# Side-chain swaps in a minibinder against a cyanobacterial thermonuclease family protein

The starting design is a 66-residue minibinder that lays its first strand alongside a strand of its target, a thermonuclease family protein from Cyanophyceae. All structures and binding effects described here come from computation rather than measurement.

Target sequence: MIAIALLDLLLMVQPVQASRVVKFYDGDNMTVIQGGIKTKVSLACIDAPELKQAFGQSARKSLKAMVGNSDFSLRVLAKDRFGRLVAEVFAHDLNVNKALIEKGLAHFYSSYKNGCEGYAEAERQAQIGRLGMWRNGTDIELPNQFRKTNY

Starting binder: MELINPDLIIPISKNMSEVEFKGKRYRLTETKEKPSEGWLQEKKENDKIYLYLYLGGKYYKGVLIQ

The predicted pose of the binder on its target:
């Protein structure tokens, strides 16, 4: 018992992440820090499931895994009225936003006319592949519909 | 006031030292100077091009570096 508990504690002690992300709120929102300055980022072109919705935790976990402790860049599409950067996240050459769509962990959504090229096609491929939220077809409750009925 | 698809790339590294705007790289320094409008403005002053940026509650002035 004691030896097992000590081993479990040691296995749960992970290196402190030298992360530029303060918090991953869900699959499409995080706070980054640079030079002591915190900035909230909303992932452009996507709408991820709510945390209480199916695949919500998976989307957040996938976002965290792809961004990790790596340096990354933001391709900023807009700054919204609350001061959030609406941006594509690039971990090296990986477009993290589009990758979430490709995994079926987010829905294509854009309130902007330009800057989301290829996302609708990526969603269509995830639907054809029945990935993630599309596993049972396309007649699903979208994140915005879930928000209306559960908040 | 809000720019839509401003062609701004922000490398998120340990320090806020550099951004790319419209394919041009700017080295940033914190400043008291404000953009004339909005939160992001490229401006020509005395034959030099500067980038003014408001982010995270702070103002930055960028000098072109290539």
């Amino acid at each position: 018992m004691i030896a097992i508990a000590l081993l479990d504690l040691l296995l749960m002690v992970q290196p402190v992440q030298a992360s530029r992300v303060v918090k991953f709120y869900d699959g499409d929102n995080m706070t980054v820090i640079q030079g002591g300055i915190k900035t909230k980022v909303s992932l452009a072109c996507i709408d991820a499931p709510e945390l209480k919705q199916a695949f919500g935790q998976s989307a957040r976990k996938s976002l965290k895994a792809m961004v990790g402790n790596s340096d990354f860049s933001l391709r900023v599409l807009a700054k919204d009225r609350f001061g959030r950067l609406v941006a594509e996240v690039f971990a090296h050459d990986l477009n993290v936003n589009k990758a979430l769509i490709e995994k079926g962990l987010a829905h294509f959504y854009s309130s902007y006319k330009n800057g989301c090229e290829g996302y609708a096609e990526a969603e269509r491929q995830a639907q054809i592949g029945r990935l993630g939220m599309w596993r049972n077809g396309t007649d699903i409750e979208l994140p915005n519909q879930f928000r209306k009925t559960n908040y | 006031m809000e720019l839509i698809n401003p062609d701004l790339i922000i490398p998120i590294s340990k320090n806020m030292s550099e951004v790319e705007f419209k394919g041009k790289r700017y080295r940033l320094t914190e400043t008291k100077e404000k953009p004339s409008e909005g939160w992001l403005q490229e401006k020509k002053e005395n034959d030099k091009i500067y980038l003014y940026l408001y982010l995270g509650g702070k103002y930055y002035k960028g000098v072109l570096i290539q």

Binder L8, I10 and I12 form backbone hydrogen bonds with target V76, L74 and F72, respectively. Nearby binder loops reach target Q34, G35 and L77, while residues later in the chain meet target I37, K79 and L85. Each mutant is compared with the parent sequence, meaning the best design up to that point.

## 1. Positions 2, 8 and 10

The binder swaps are E to D at position 2, L to V at position 8 and I to R at position 10. E2 grazes target A78 and K79, while L8 and I10 pair with the target strand and rest on its V76.

This mutant's complex is likely far looser than the parent's, and it is dropped. No reliable pose emerges. Arginine may suit the nonpolar surface of target V76 poorly, but the swaps cannot be separated.

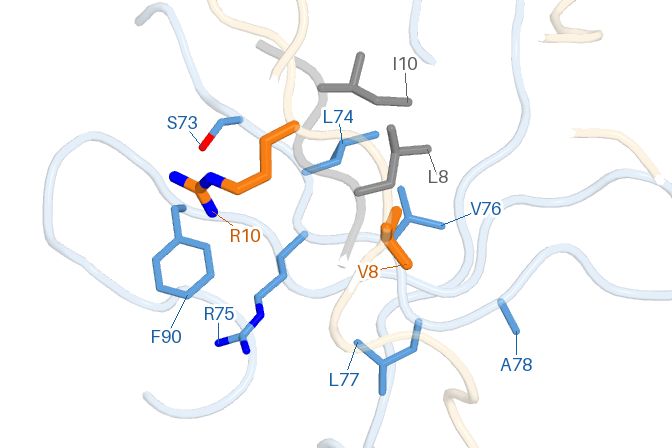
Swaps at binder positions 8 and 10 are overlaid on the parent pose near target L74, R75 and V76, with old side chains gray, new ones orange and target residues blue. Each close-up shows one of several predicted models, with close polar atoms joined by dashes; a bond that most other predictions lack is treated as absent in the text.

## 2. Positions 13, 17 and 39

This mutant combines S to T at position 13, S to P at position 17 and W to F at position 39. Binder S13 hydrogen-bonds through backbone to target Q34, S17 has no steady contact, and W39 lies against target K79.

The predicted binding call is improved, and the mutant becomes the parent sequence. Binder T13 keeps the bond and adds target D71, P17 meets target Q34, G35 and I37, and F39 retains target K79. Elsewhere, binder K14 trades its backbone bond with target G35 for one with A18. Added packing may help, though no single swap can be credited.

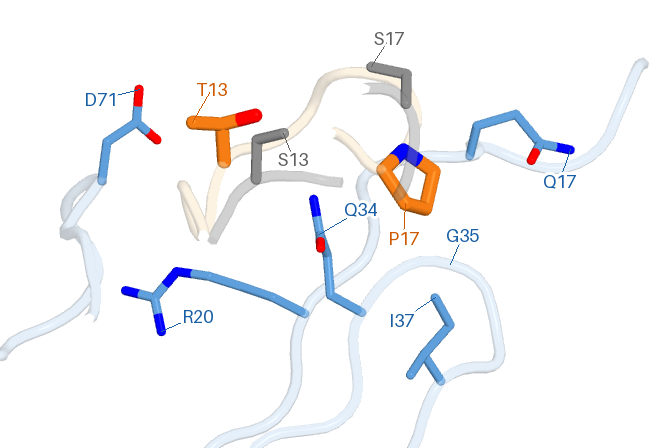
Swaps at binder positions 13 and 17 are shown with target Q34, G35, I37 and D71.

## 3. Position 14

The swap is K to M at position 14, a binder loop residue sharing a backbone hydrogen bond with target A18.

It sharply weakens predicted affinity and is discarded. Binder M14 touches target A18 without the bond, and binder I4 and D7 lose packing on target V76 and R75. Removing the charge may unsettle the loop, although the contacts hardly explain so large a drop.

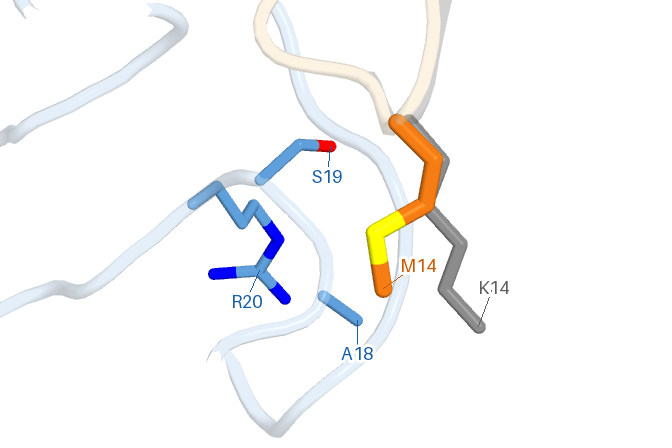
K to M at binder position 14 is shown with target A18, S19 and R20.

## 4. Position 4

Here the swap is I to L at position 4. Binder I4, in the N-terminal loop, rests on target V76 and shares a backbone bond with target L77.

The complex bearing leucine is likely tighter, and this becomes the parent sequence. Binder L4 keeps both interactions and also packs against target L77. Binder I9 gains target R75, while binder L8 loses its packing on target V76. Branching farther from the backbone may fit this nonpolar patch better.

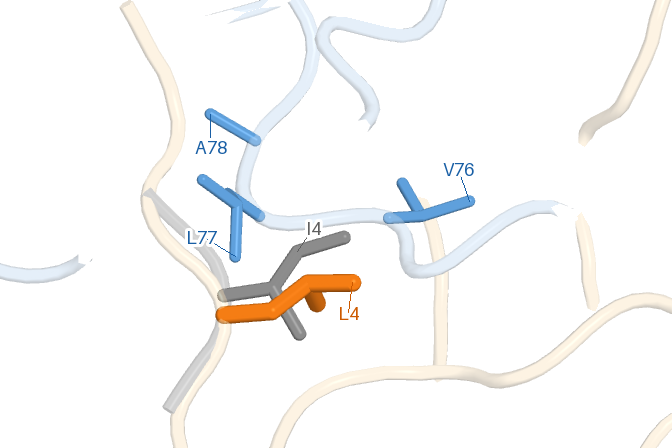
I to L at binder position 4 is shown with target V76, L77 and A78.

## 5. Position 4

The swap is L to F at position 4, where the binder's leucine contacts target V76 and L77.

The computed binding call is weakened, so leucine stays. Binder F4 has the same partners, but binder D7 and I9 lose contact with target R75, including the salt bridge from D7. The larger ring may displace the neighboring stretch of binder.

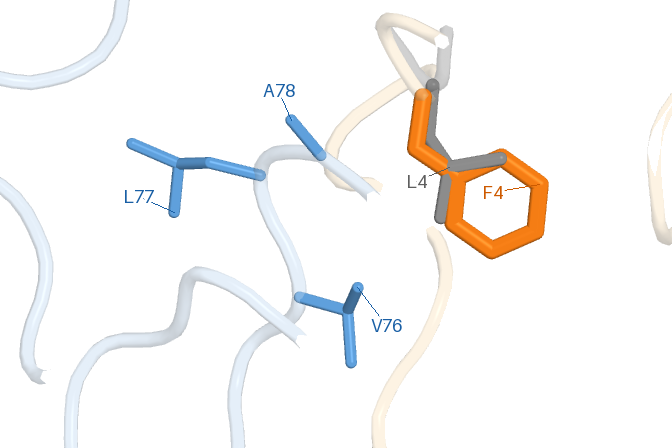
L to F at binder position 4 is shown with target V76, L77 and A78.

## 6. Position 9

This mutant carries I to D at position 9. Binder I9, on the first strand, leans on target R75.

The swap greatly weakens predicted affinity and is not kept. The binder cannot be placed with confidence. Aspartate might seem a natural partner for arginine, but it offers little nonpolar surface and favors strands poorly, which may matter more.

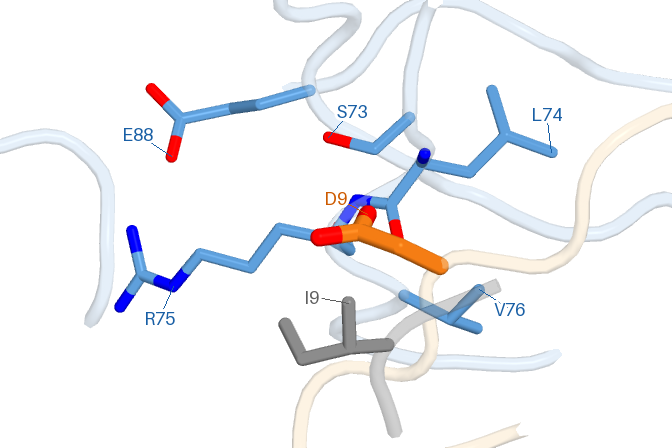
I to D at binder position 9 is overlaid on the parent pose near target S73, R75 and E88.

## 7. Positions 9, 12 and 39

The swaps are I to M at position 9, I to G at position 12 and F to Q at position 39. Binder I9 contacts target R75, I12 nestles among target R20, V32, F72 and L74, and F39 meets target K79.

The resulting complex is likely much looser, and the parent sequence stands. No dependable pose is found. Glycine removes a well-packed side chain, a plausible but unisolated cause.

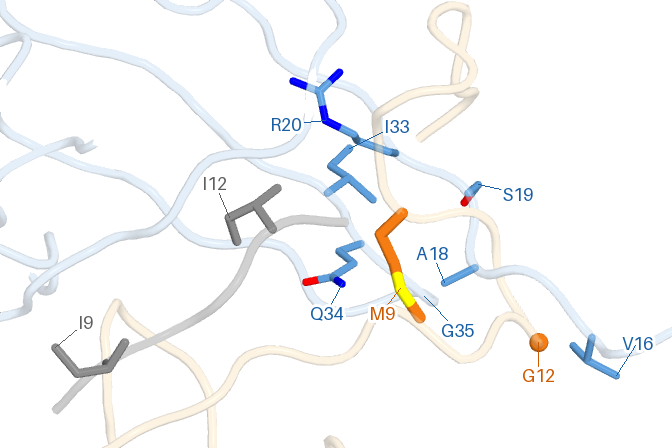
Swaps at binder positions 9 and 12 are overlaid on the parent pose near target S19, R20 and Q34.

## 8. Positions 8, 9 and 55

This mutant has L to Y at position 8, I to T at position 9 and L to P at position 55. Binder L8 bonds to the backbone of target V76, while I9 and L55 touch target R75 and L85, respectively.

The predicted call is strongly weakened binding, and the mutant is set aside. Its placement is uncertain. Proline lacks a backbone NH and could disrupt the binder's fifth strand, though the other swaps may contribute.

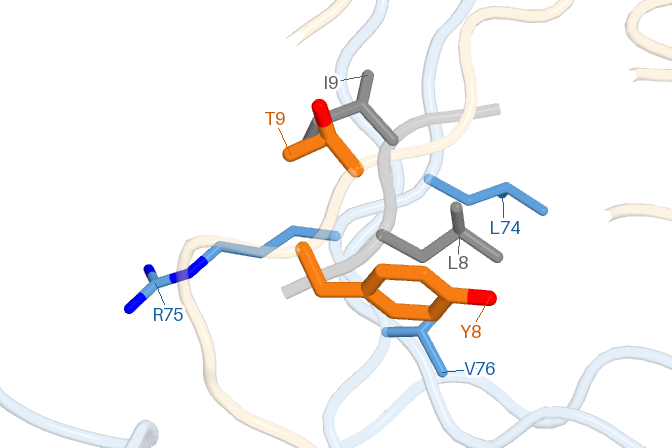
Swaps at binder positions 8 and 9 are shown with target L74, R75 and V76.

## 9. Position 56

The swap is G to V at position 56, in a binder loop that just brushes target K38.

It weakens predicted affinity, so glycine remains. Binder V56 presses against target K38 and K40, and binder F39 gains target L85. Extra contact is not rewarded here, perhaps because the loop needs glycine's backbone freedom.

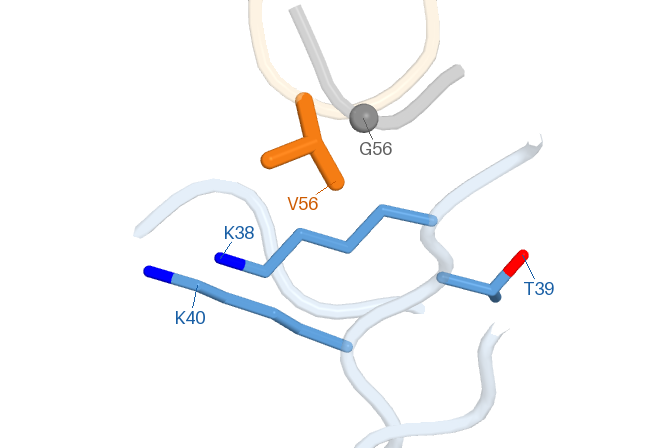
G to V at binder position 56 is shown with target K38, T39 and K40.

## 10. Position 7

The swap is D to P at position 7. Binder D7, just before the first strand, packs against target R75 and forms a salt bridge with it.

The proline complex is likely tighter, and this mutant becomes the parent sequence. Binder P7 gives up the salt bridge but touches target R75 and L77, while binder L4 loses its packing on the latter. A rigid, nonpolar ring may steady the approach to the strand enough to outweigh the lost charge pair.

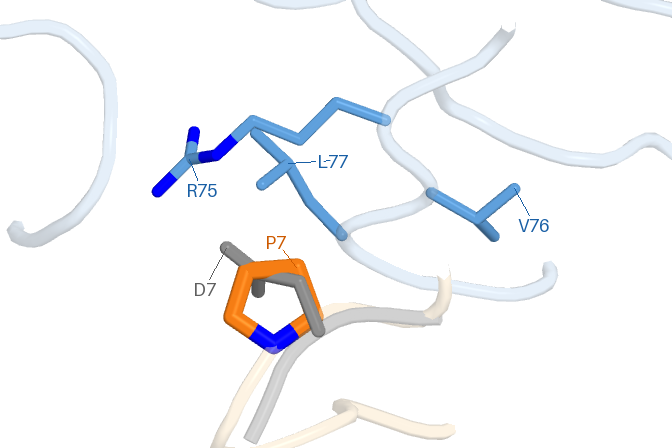
D to P at binder position 7 is shown with target R75, V76 and L77.

## 11. Position 39

This mutant carries F to Y at position 39, where the binder's ring sits against target A78 and K79.

The predicted binding call is weakened, and phenylalanine is retained. Binder Y39 keeps target K79 but leaves A78, instead touching target R81 and hydrogen-bonding to its backbone. Binder M1 loses target D80. The hydroxyl may draw the ring from a better seat.

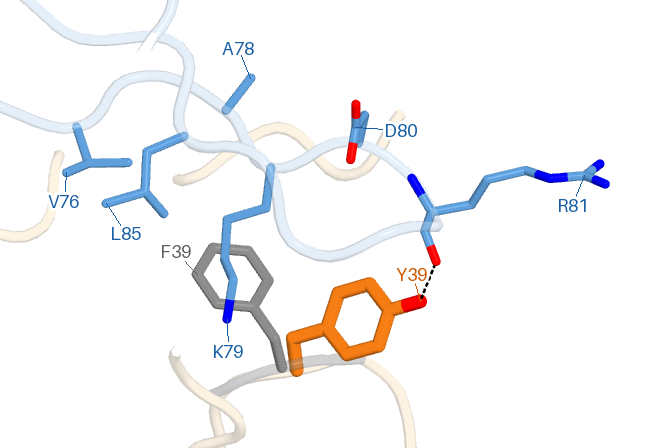
F to Y at binder position 39 is shown with target A78, K79 and R81.

## 12. Positions 7, 8 and 54

The swaps are P to V at position 7, L to F at position 8 and Y to F at position 54. Binder P7 touches target R75 and L77, while L8 and Y54 make backbone-mediated bonds to target V76 and K79, respectively.

Together they greatly weaken predicted affinity and are discarded. The bonds persist, and binder V7 and F8 both add packing on target V76, so the contacts do not explain the result.

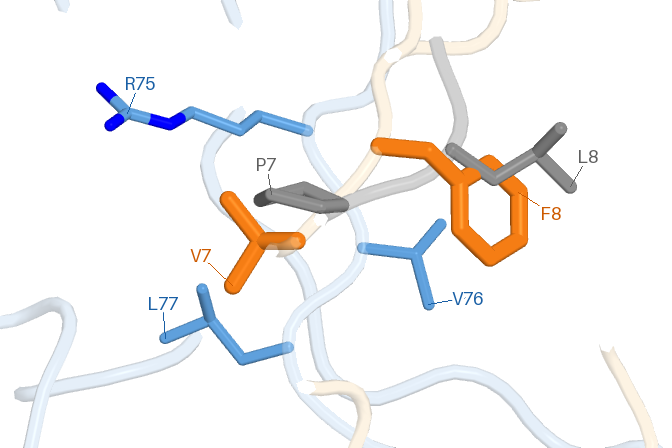
Swaps at binder positions 7 and 8 are shown with target R75, V76 and L77.

## 13. Position 12

The swap is I to F at position 12. Binder I12 packs among target R20, V32, F72 and L74 and pairs with the backbone of F72.

The complex bearing phenylalanine is likely far looser, so isoleucine stays. Binder F12 keeps the backbone bond but loses target R20 and spreads toward target S19, I33 and Q34. The ring is probably too bulky for the space isoleucine fills.

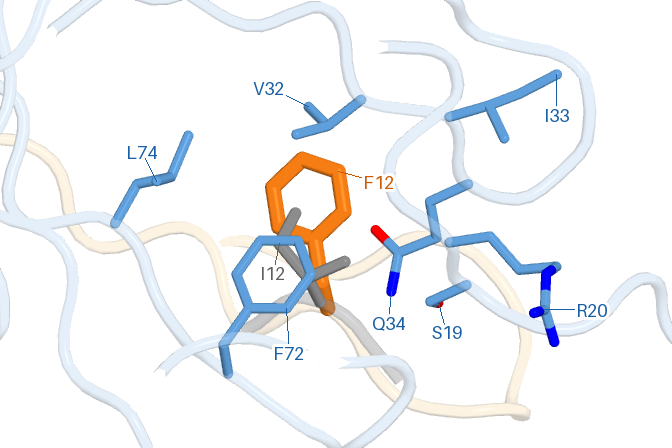
I to F at binder position 12 is shown with target R20, V32, F72 and L74.

## 14. Positions 2, 8 and 56

This mutant combines E to M at position 2, L to Y at position 8 and G to K at position 56. Binder E2 and L8 bond to the backbones of target K79 and V76, respectively, and G56 skims target I37 and K38.

The computed call is much weaker binding, and the parent sequence is kept. No trustworthy pose results. Losing glycine would echo mutant 9, but any of the swaps could be responsible.

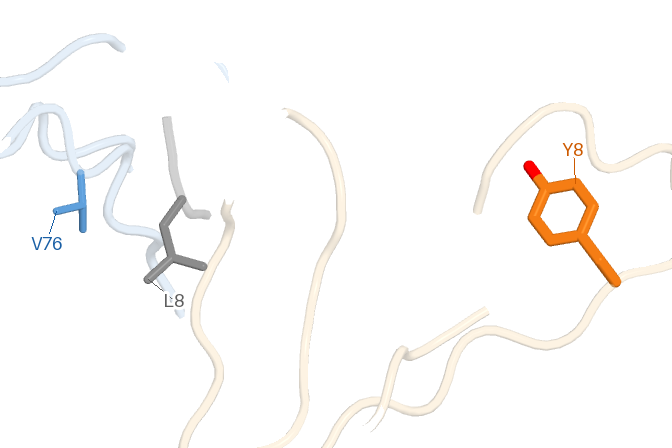
L to Y at binder position 8 is overlaid on the parent pose beside target V76.

## 15. Position 16

The swap is M to Q at position 16, a binder loop residue in only glancing contact with target Q34.

It leaves predicted affinity about as it is and is not adopted. Binder Q16 is equally peripheral, which probably explains the tolerance. Binder K14 now touches target R20, where added packing may be offset by like charges.

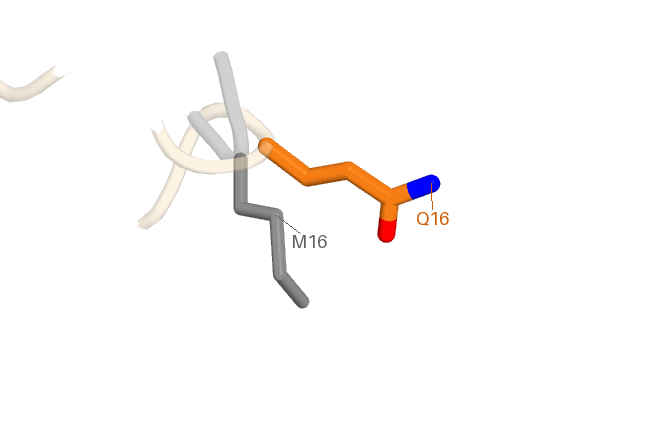
M to Q at binder position 16 is shown, with no target residue close enough to draw.

## 16. Position 8

This mutant carries L to E at position 8, where the binder pairs with the backbone of target V76.

Its complex is likely far looser, and leucine remains. The binder has no well-defined placement. Although the parent's contact here is through backbone, leucine's size and nonpolar character may help hold the strand in position.

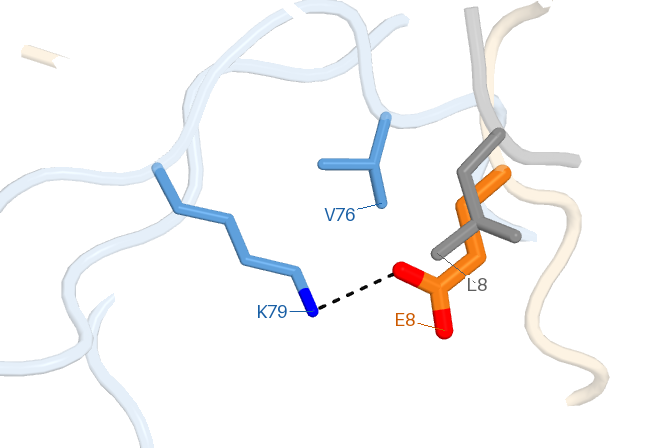
L to E at binder position 8 is overlaid on the parent pose near target V76 and K79.

## 17. Positions 3, 39 and 60

The swaps are L to F at position 3, F to W at position 39 and Y to F at position 60. Binder L3 touches target Y112, F39 touches target A78 and K79, and Y60 touches target I37.

The predicted binding call is essentially unchanged, and the parent sequence stays. Binder F3 adds target A78, W39 trades A78 for target V76 and L85, and F60 keeps target I37. These sites may accept varied hydrophobic groups, though opposing effects could cancel.

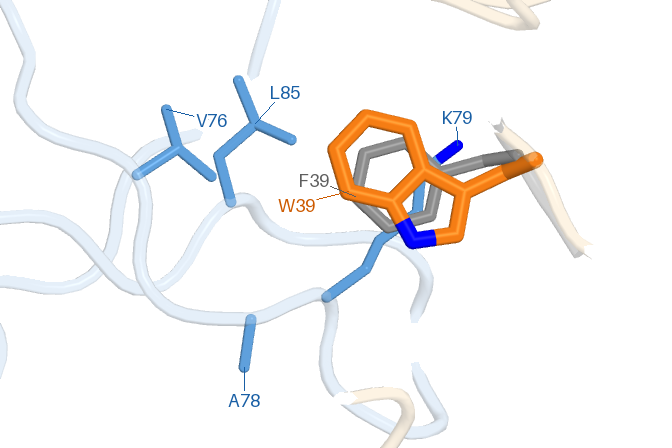
F to W at binder position 39 is shown with target V76, A78, K79 and L85.

## 18. Position 55

The swap is L to Y at position 55, on the binder's fifth strand, where leucine meets target L85.

It sharply weakens predicted affinity and is dropped. Binder Y55 still touches target L85 and adds packing and a hydrogen bond with target T39. Those gains do not explain the loss, but the site may need leucine's compact, nonpolar shape.

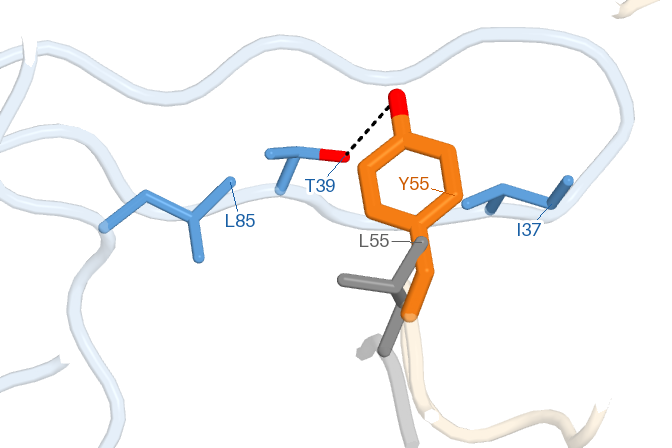
L to Y at binder position 55 is shown with target I37, T39 and L85.

## 19. Positions 4, 9 and 55

This mutant has L to Y at position 4, I to V at position 9 and L to Q at position 55. Binder L4 engages target V76 and L77, I9 meets target R75, and L55 meets target L85.

The complex is likely much looser, and the mutant is discarded. The pose shifts: binder Y4 extends to target A78 and K79, V9 leaves target R75, and Q55 has no steady partner. Binder F39 and Y54 lose target K79. Reduced nonpolar packing may contribute, but no swap is isolated.

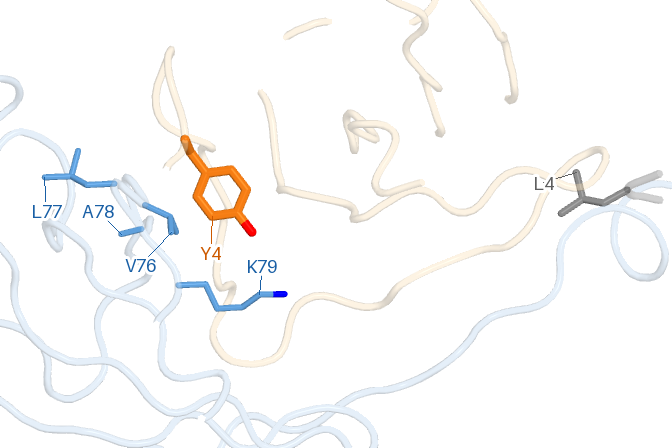
L to Y at binder position 4 is shown near target V76 to K79, with the parent overlaid on the mutant pose.

## The best design and the target's preferences

The best design comes from mutant 10 and carries binder L4, P7, T13, P17 and F39. It is predicted to bind far better than the start, with a confidently modelled interface.

Final binder: MELLNPPLIIPITKNMPEVEFKGKRYRLTETKEKPSEGFLQEKKENDKIYLYLYLGGKYYKGVLIQ

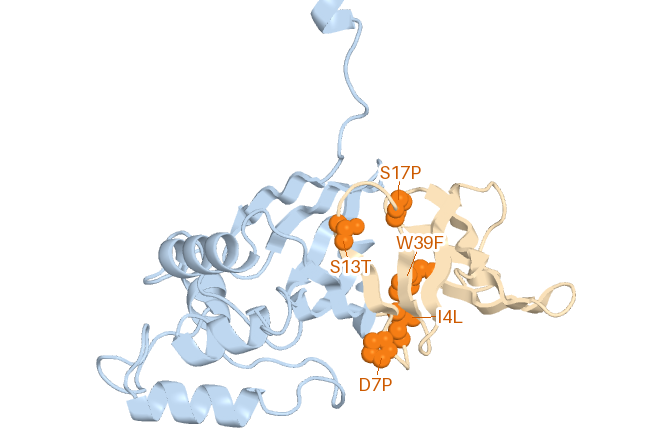
The final complex is shown with the target pale blue, the binder pale orange and side chains that differ from the start as orange spheres.

The predictions favor backbone pairing along the target strand, with binder positions 2, 4, 8, 10 and 12 bonded to target K79, L77, V76, L74 and F72, respectively. Around it they favor moderately sized nonpolar side chains on the binder: leucine at 4, 8 and 55, proline at 7, and isoleucine at 9 and 12. Isoleucine at 10 also fits this pattern, though it is never varied alone.

Toward the edges of the binder's interface, phenylalanine is preferred to tyrosine at 39, glycine to valine at 56 and lysine to methionine at 14, while position 16 tolerates glutamine. Threonine at 13 and proline at 17 are supported only as part of a group.

The predictions disfavor acidic residues at binder positions 8 and 9 and aromatic rings at 4, 12 and 55. They favor a close nonpolar fit around the paired strand over an extra side-chain hydrogen bond or salt bridge.